# Reshaping a nanobody against Glutaredoxin 3

A tryptophan sits between a proline and a cysteine in the Cys-Pro-Trp-Cys motif of Glutaredoxin 3, offering a binder a broad aromatic ring. Around it lie helical lysines and several loops. This was the site for a 126-residue nanobody, changed one or two residues at a time. All structures and outcomes here were computed from models of the interface, and none was measured.

Target sequence: MTKVMMYTLSTCPWCKKTKQWFNDRNIPFDFVDYDKAEKDEQKVIQDRVRKENLTLSFPIVYIDDKVIQGYSPDKYDEMMSKK

Starting nanobody: EVQLVESGGGLVQAGDSLRLSCTASGRTSSIQLMAWFRQAPGKEREFVSVILWSDGSADYADSVRGRFSISADSAKNTVYLQMNSLKPEDTAVYYCAVRLGSDNSWSGSGDDFDHWGQGTQVTVSS

Computed backbone of the complex, before any changes:
């Protein structure tokens, strides 16, 4: 079963479009709104993003062990079809 | 490079409406996001609303959601903020900001924005 998880902002239009893309396709996902998270969780996210050589810029989408930064339907399609 | 001119601020009473405008000029072909921020005396600048230039998708801070509406007229390179049901706590200098570029991600920070207007004062009396 493919696991989808994302870091998002509650005020980001691209994050809303990304959630909608997965919802429209009935693909379940978990998310954490970075701007609503507690300071300790924000630090965990910052450390993960830094370790992965990404910028702190949302959405950040994880499909199993692959990461896609930004609203990018074509890349989501590619990653989902490799399953 | 890109200049932003805000207008529409003023002194109003609680419950009134105002419409702010922000017109972009210069190298406007790479505008990606436009946003409104505000700063009250003695407080940090805070996010109000954002709009994607490409399709008009928008979002709002919780404190203004349902009362404020952002829209864009790309032919005029102008973004608007319609502010309804104004409250004294909406008193602030309102700043327009623009982000240039082509990626589809945002940090949520004003630091991501490339150019800022000079601000327009909105004062809401009780």
């Amino acid at each position: 079963m493919t696991k989808v998880m994302m870091y998002t902002l509650s005020t980001c239009p691209w994050c809303k479009k990304t959630k909608q893309w997965f919802n429209d396709r009935n693909i379940p996902f978990d998310f954490v709104d970075y701007d609503k998270a507690e300071k300790d969780e924000q630090k965990v996210i910052q450390d993960r993003v830094r370790k992965e050589n990404l910028t702190l810029s949302f959405p950040i989408v994880y499909i199993d062990d692959k990461v896609i930064q930004g609203y990018s339907p074509d890349k989501y399609d590619e990653m989902m079809s490799k399953k | 490079e890109v200049q932003l001119v805000e207008s529409g601020g003023g002194l109003v009473q609680a419950g009134d409406s105002l419409r702010l405008s922000c017109t972009a000029s210069g190298r406007t072909s790479s505008i990606q996001l436009m946003a409104w921020f505000r700063q009250a005396p003695g407080k940090e600048r805070e996010f109000v609303s954002v709009i994607l230039w490409s399709d008009g998708s928008a979002d709002y801070a919780d404190s203004v959601r349902g009362r404020f509406s952002i829209s864009a007229d790309s032919a005029k390179n102008t973004v608007y903020l319609q502010m309804n049901s104004l409250k004294p706590e909406d008193t602030a200098v309102y700043y327009c900001a623009v982000r240039l570029g082509s990626d589809n991600s945002w940090s949520g920070s004003g630091d991501d924005f490339d150019h800022w207007g000079q601000g327009t004062q909105v004062t809401v009396s009780s």

Residues are numbered sequentially along each chain, without an antibody numbering scheme. At the start, the nanobody's CDR1 lay against target Trp14, and CDR2 covered target Pro13 and formed salt bridges with Lys16 and Lys17. CDR3 ran past the target's Cys12, Ser57, Phe58 and Tyr71.

## 1. N104I

On the matter of N104I, predicted binding suffered badly against the starting design. In CDR3, Asn104 had touched target Trp14 and Tyr71, hydrogen bonding to the Tyr71 backbone through both its own backbone and its side chain. Isoleucine kept the backbone bond but exchanged Trp14 for target Gly70. Its hydrocarbon side chain cannot hydrogen bond, which probably contributed to a loss that new contacts elsewhere did not offset.

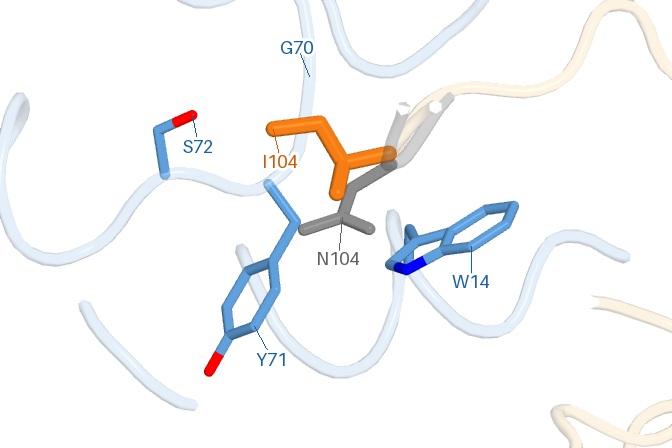
N104I beside target Trp14, Gly70 and Tyr71, with the old side chain gray, the new one orange and the target's residues blue. Throughout, dashed lines are the polar contacts of just the one model drawn; a bond that most other predictions lack is treated as absent in the text.

## 2. S105L

When S105L was examined, modelled binding was about the same, and the change was not kept. The nanobody's CDR3 Ser105 had hydrogen bonded to target Ser57 and touched Phe58. Leucine gave up the bond and Phe58 but reached target Gln69 and Gly70, while the nanobody's Gln32 gained a hydrogen bond to target Trp14. Gains and losses may have cancelled.

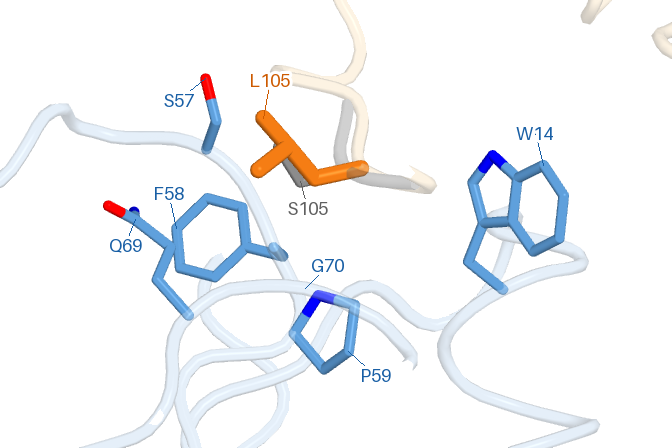
S105L among target Ser57, Phe58, Gln69 and Gly70.

## 3. S107W

The computed verdict on S107W was a large loss. The small CDR3 serine had only grazed the target, whereas tryptophan rested against target Tyr34, Leu56 and Phe58. However, the nanobody's Asp59 lost its contact with target Pro13 and its salt bridge to Lys16. Making room for the ring may have shifted the nanobody at CDR2's expense.

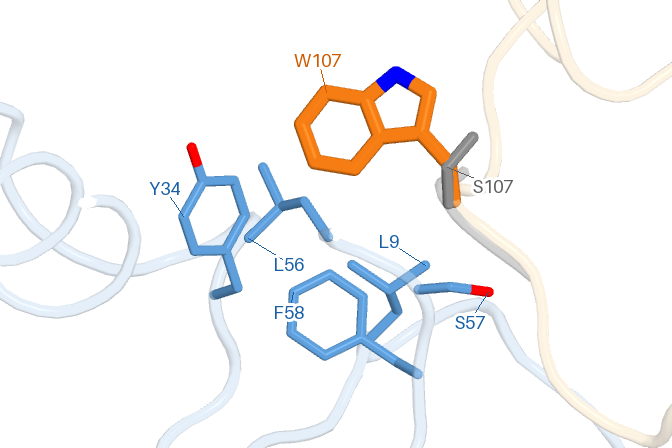
S107W near target Tyr34, Leu56 and Phe58.

## 4. L52Y

Predicted affinity following L52Y turned out far lower. In CDR2, Leu52 had nestled against target Pro13, Trp14 and Lys17. The tyrosine design could not be placed reliably, so its contacts are unknown. A long, rigid ring may not fit where the leucine did.

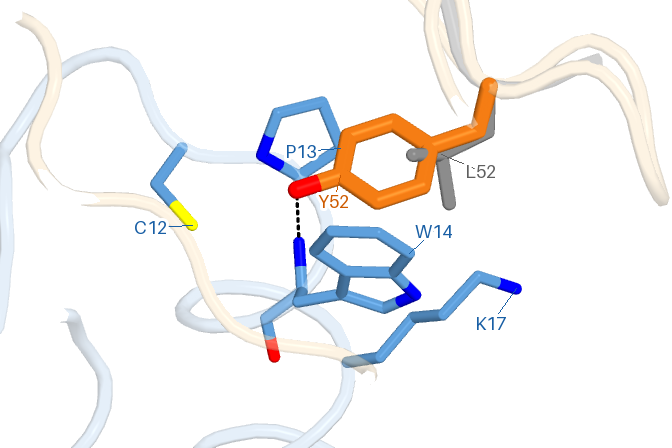
L52Y by target Pro13, Trp14 and Lys17.

## 5. G108F

Against the best design so far, still the original, G108F was predicted to bind far more weakly. Gly108 in CDR3 had just brushed target Leu9, and phenylalanine left the binding arrangement uncertain. Glycine takes little room and permits unusual backbone angles, either of which might matter here.

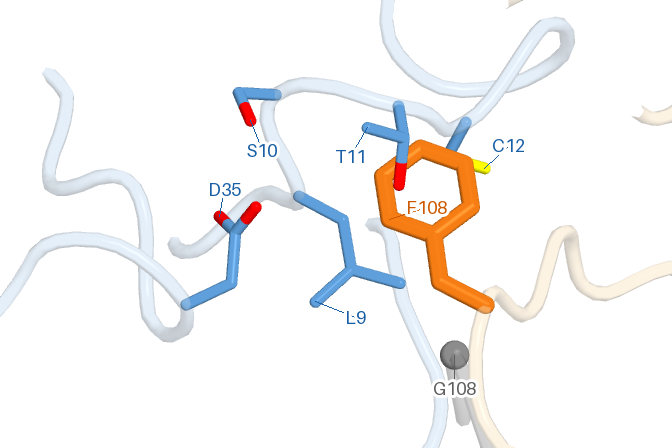
G108F laid onto the earlier design's pose, near target Leu9, Thr11 and Cys12.

## 6. L52I

With L52I, predicted binding improved, making this the best design so far. Isoleucine kept leucine's contacts with target Pro13 and Trp14 but lost Lys17, and the nanobody's Asp59 lay less closely against target Lys16. These contacts do not explain the gain. Isoleucine is the same size as leucine but branches nearer the backbone, perhaps a better shape for this nonpolar patch.

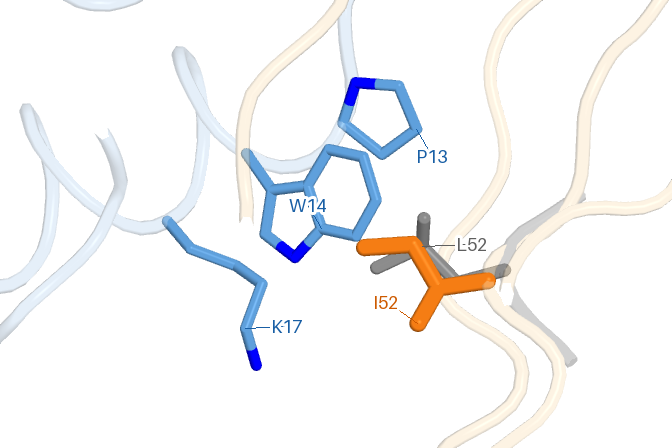
L52I against target Pro13, Trp14 and Lys17.

## 7. A58G

Next came A58G, which left modelled binding essentially unaffected and was not carried forward. The backbone of CDR2 Ala58 had hydrogen bonded to target Lys16, while glycine only skimmed Pro13 and Lys16. Neither that bond nor the alanine's methyl group appeared essential.

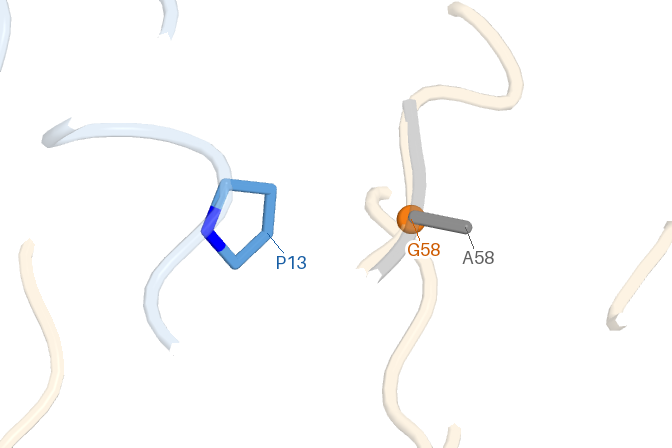
A58G near target Pro13.

## 8. S57V and D112W

For S57V with D112W, the computed verdict was a gain, and both changes joined Ile52 in the best design so far. The nanobody's Ser57, in CDR2, had scarcely reached target Pro13 and Lys17, but valine settled against both. In CDR3, Asp112 had made no lasting contact, while tryptophan reached the target's Ser57.

Elsewhere, the nanobody's Gln32 gained a hydrogen bond to target Trp14 and Ile52 picked up target Lys17, though some other contacts lapsed. Nonpolar side chains suit a proline ring and the hydrocarbon stem of a lysine, and covering more surface plausibly helped. Neither change was tried alone, so the credit belongs to the pair.

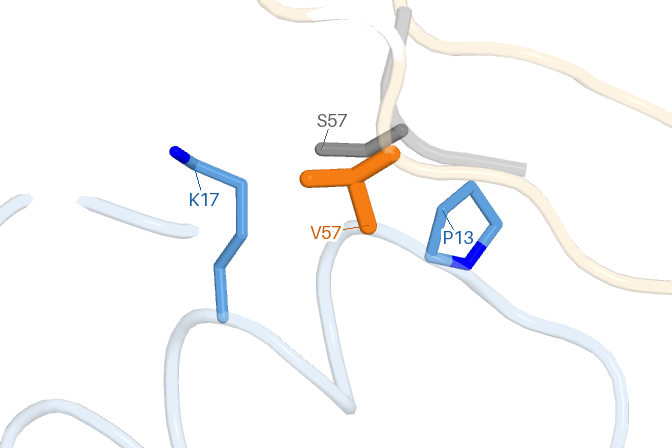
S57V beside target Pro13 and Lys17.

## 9. N104V and W106I

Predicted affinity after N104V and W106I was far lower, and no dependable arrangement emerged. Both CDR3 positions had hydrogen bonded to the target backbone, Asn104 at Tyr71 and Trp106 at Phe58. Trp106 had also covered target Leu9, Thr11 and Cys12. Losing the amide, the aromatic ring or both could have unsettled this stretch.

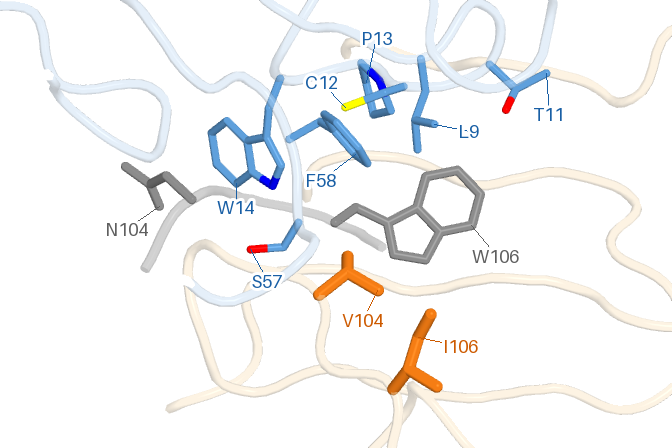
N104V and W106I laid onto the earlier design's pose, near target Leu9, Cys12, Trp14 and Phe58.

## 10. D55L and N104I

Compared with the best design so far, D55L with N104I gave far weaker modelled binding and no trustworthy placement. In CDR2, Asp55 had formed a salt bridge with target Lys17, which leucine cannot do. But N104I had already been very costly alone, so this design said little about Asp55 itself.

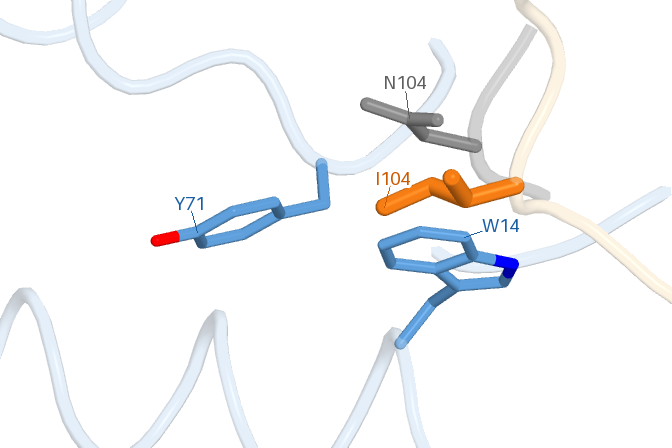
N104I laid onto the earlier design's pose, beside target Trp14 and Tyr71.

## 11. W106F

As for W106F, predicted binding improved, and the change was carried into a new best design so far. Like tryptophan, phenylalanine lay against target Leu9, Thr11 and Cys12 and kept the backbone hydrogen bond with Phe58. The unchanged contacts offer no explanation, though the smaller ring may have fitted the same space more comfortably.

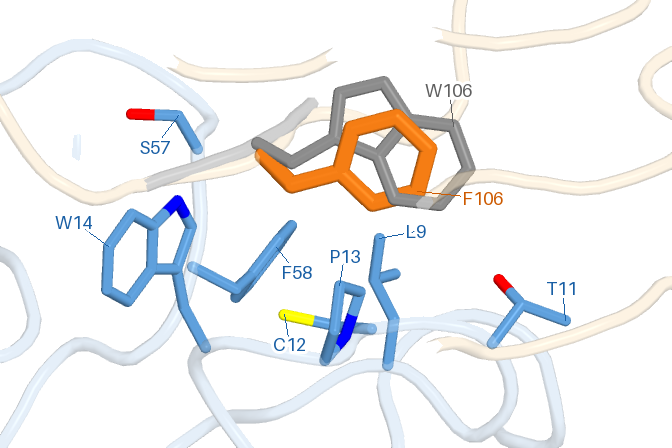
W106F among target Leu9, Thr11, Cys12 and Phe58.

## 12. Q32W and D55W

When Q32W and D55W were examined together, modelled binding was greatly diminished, and the complex could not be predicted with confidence. In CDR1, Gln32 had touched and hydrogen bonded to target Trp14, while the nanobody's Asp55 had paired with target Lys17. Bulky rings in place of these polar groups may have crowded the helix or removed needed bonds, and the blame could not be divided.

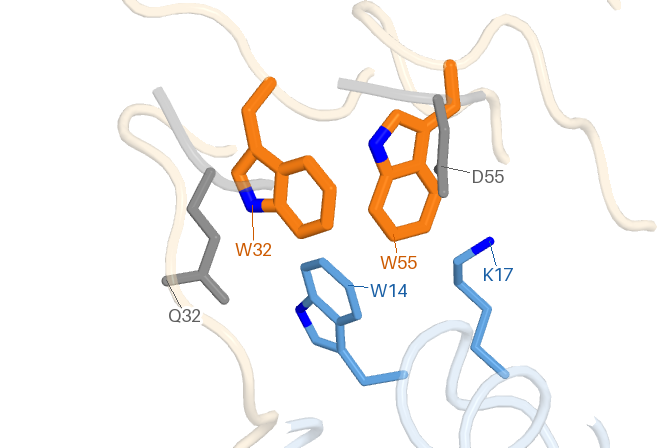
Q32W and D55W by target Trp14 and Lys17.

## 13. Q32N and F106Y

The computed verdict on Q32N with F106Y was neutral, so neither was kept. The shorter Asn32 still hydrogen bonded to target Trp14 but no longer lay against it. Tyr106 retained target Leu9, Cys12 and the Phe58 backbone bond, losing Thr11. Keeping an amide and an aromatic ring may explain the tolerance. The nanobody's Asn104 also lost its side-chain bond to target Tyr71, so that bond was not indispensable in every setting.

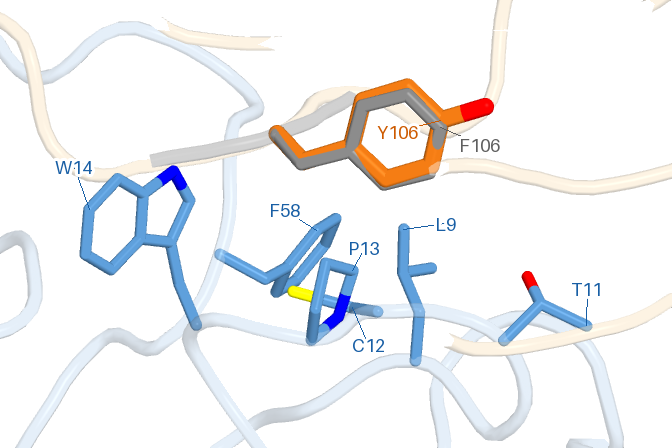
F106Y near target Leu9, Thr11, Cys12 and Phe58.

## 14. S105W

Predicted affinity following S105W turned out far lower. Like leucine earlier, tryptophan gave up the hydrogen bond to target Ser57 and reached Gln69 and Gly70. Since leucine was tolerated, albeit in the starting design, bulk was a likelier cause than that lost bond. The nanobody's Gln32 also lost its hydrogen bond to target Trp14, and its Asp55 loosened against Lys17, suggesting a wider shift.

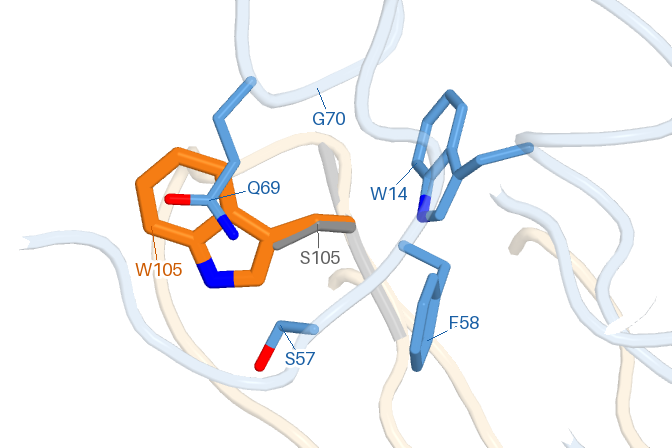
S105W among target Ser57, Gln69 and Gly70.

## 15. I52Y and D59E

Set against the best design so far, I52Y with D59E was predicted to be far weaker, with its position on the target unresolved. In CDR2, Ile52 had touched target Pro13, Trp14 and Lys17. Asp59 had touched target Thr11, hydrogen bonded to the Cys12 backbone and formed a salt bridge with Lys16. Glutamate keeps the charge but is longer, which might disturb that geometry. However, tyrosine at 52 had already fared badly alone and could account for the result.

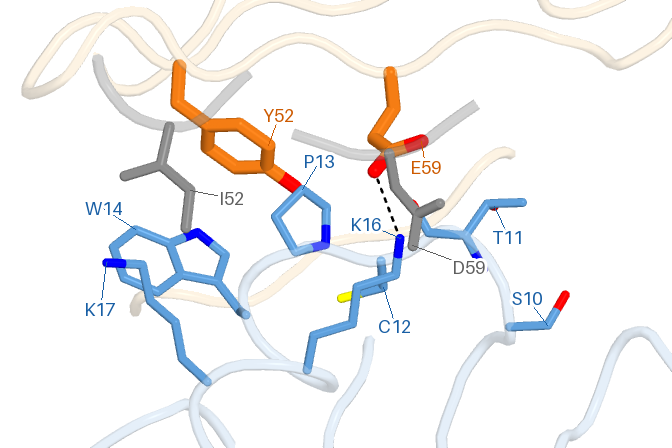
I52Y and D59E near target Cys12, Pro13, Trp14 and Lys16.

## 16. Q32L

In the case of Q32L, predicted binding suffered severely. Leucine still touched target Trp14 but could not hydrogen bond to it, and the nanobody's Ile52 and Asp55 both lost close contact with target Lys17. Since asparagine kept the bond in a neutral design, a polar group seems to matter here, even beside an aromatic ring.

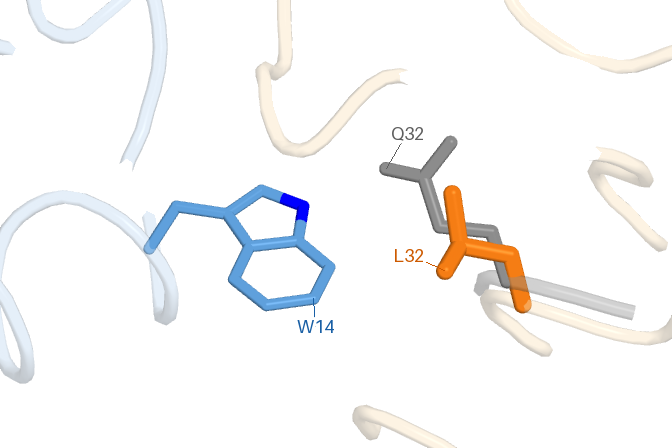
Q32L beside target Trp14.

## 17. N104D

On examining N104D, modelled binding was diminished, though not drastically. Aspartate kept the contacts with target Trp14 and Tyr71 and the bond between the backbones, but lost the side-chain bond to Tyr71. The nanobody's Ser105 gained a backbone hydrogen bond to target Trp14, while Gln32 lost its own bond there. Aspartate shares asparagine's shape but is charged and lacks its hydrogen bond donor, which may explain the cost.

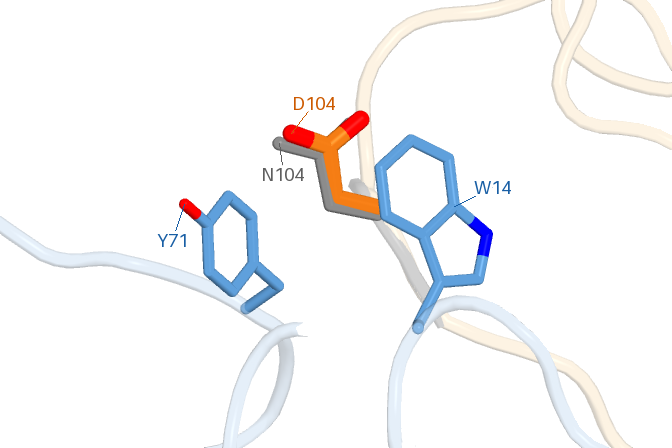
N104D beside target Trp14 and Tyr71.

## The best design overall

Design 11 was the best overall, carrying L52I, S57V, W106F and D112W. It was predicted to bind far better than the starting nanobody, with a confidently modelled interface.

Final nanobody: EVQLVESGGGLVQAGDSLRLSCTASGRTSSIQLMAWFRQAPGKEREFVSVIIWSDGVADYADSVRGRFSISADSAKNTVYLQMNSLKPEDTAVYYCAVRLGSDNSFSGSGDWFDHWGQGTQVTVSS

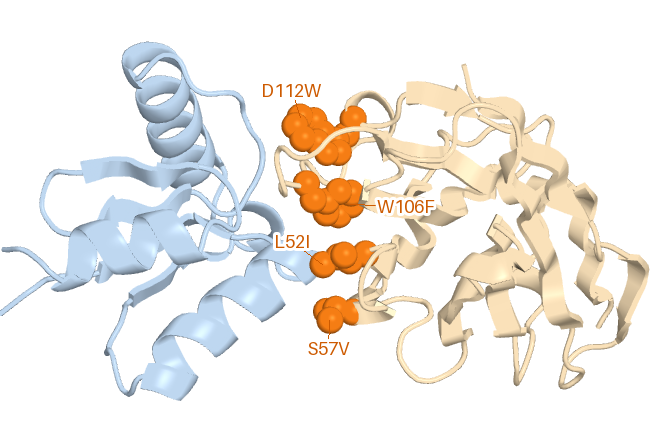
The whole final complex, with the target pale blue, the nanobody pale orange and the side chains that differ from the start as orange spheres.

## What this target wants from a binder

The predictions favored compact nonpolar side chains over the target's Pro13, Trp14 and Lys17. Isoleucine served best at nanobody position 52, and Val57 helped as a pair with Trp112. Over target Leu9, Thr11 and Cys12, they favored an aromatic ring at nanobody position 106, with phenylalanine ahead of tryptophan.

They also favored amides beside target Trp14, at nanobody positions 32 and 104. The latter worked best as asparagine, within a CDR3 that hydrogen bonded to the target backbone at Tyr71 and Phe58. The nanobody's Asp55, Asp59 and Asp62 paired with target Lys17, Lys16 and Lys36 respectively and are sensible to keep, although none was changed alone.

The predictions argued against hydrocarbon side chains at nanobody positions 32 and 104, and against large rings at 52, 105, 107 and 108. Added bulk could make new local contacts and still lower predicted binding, so each change is best judged across the whole interface.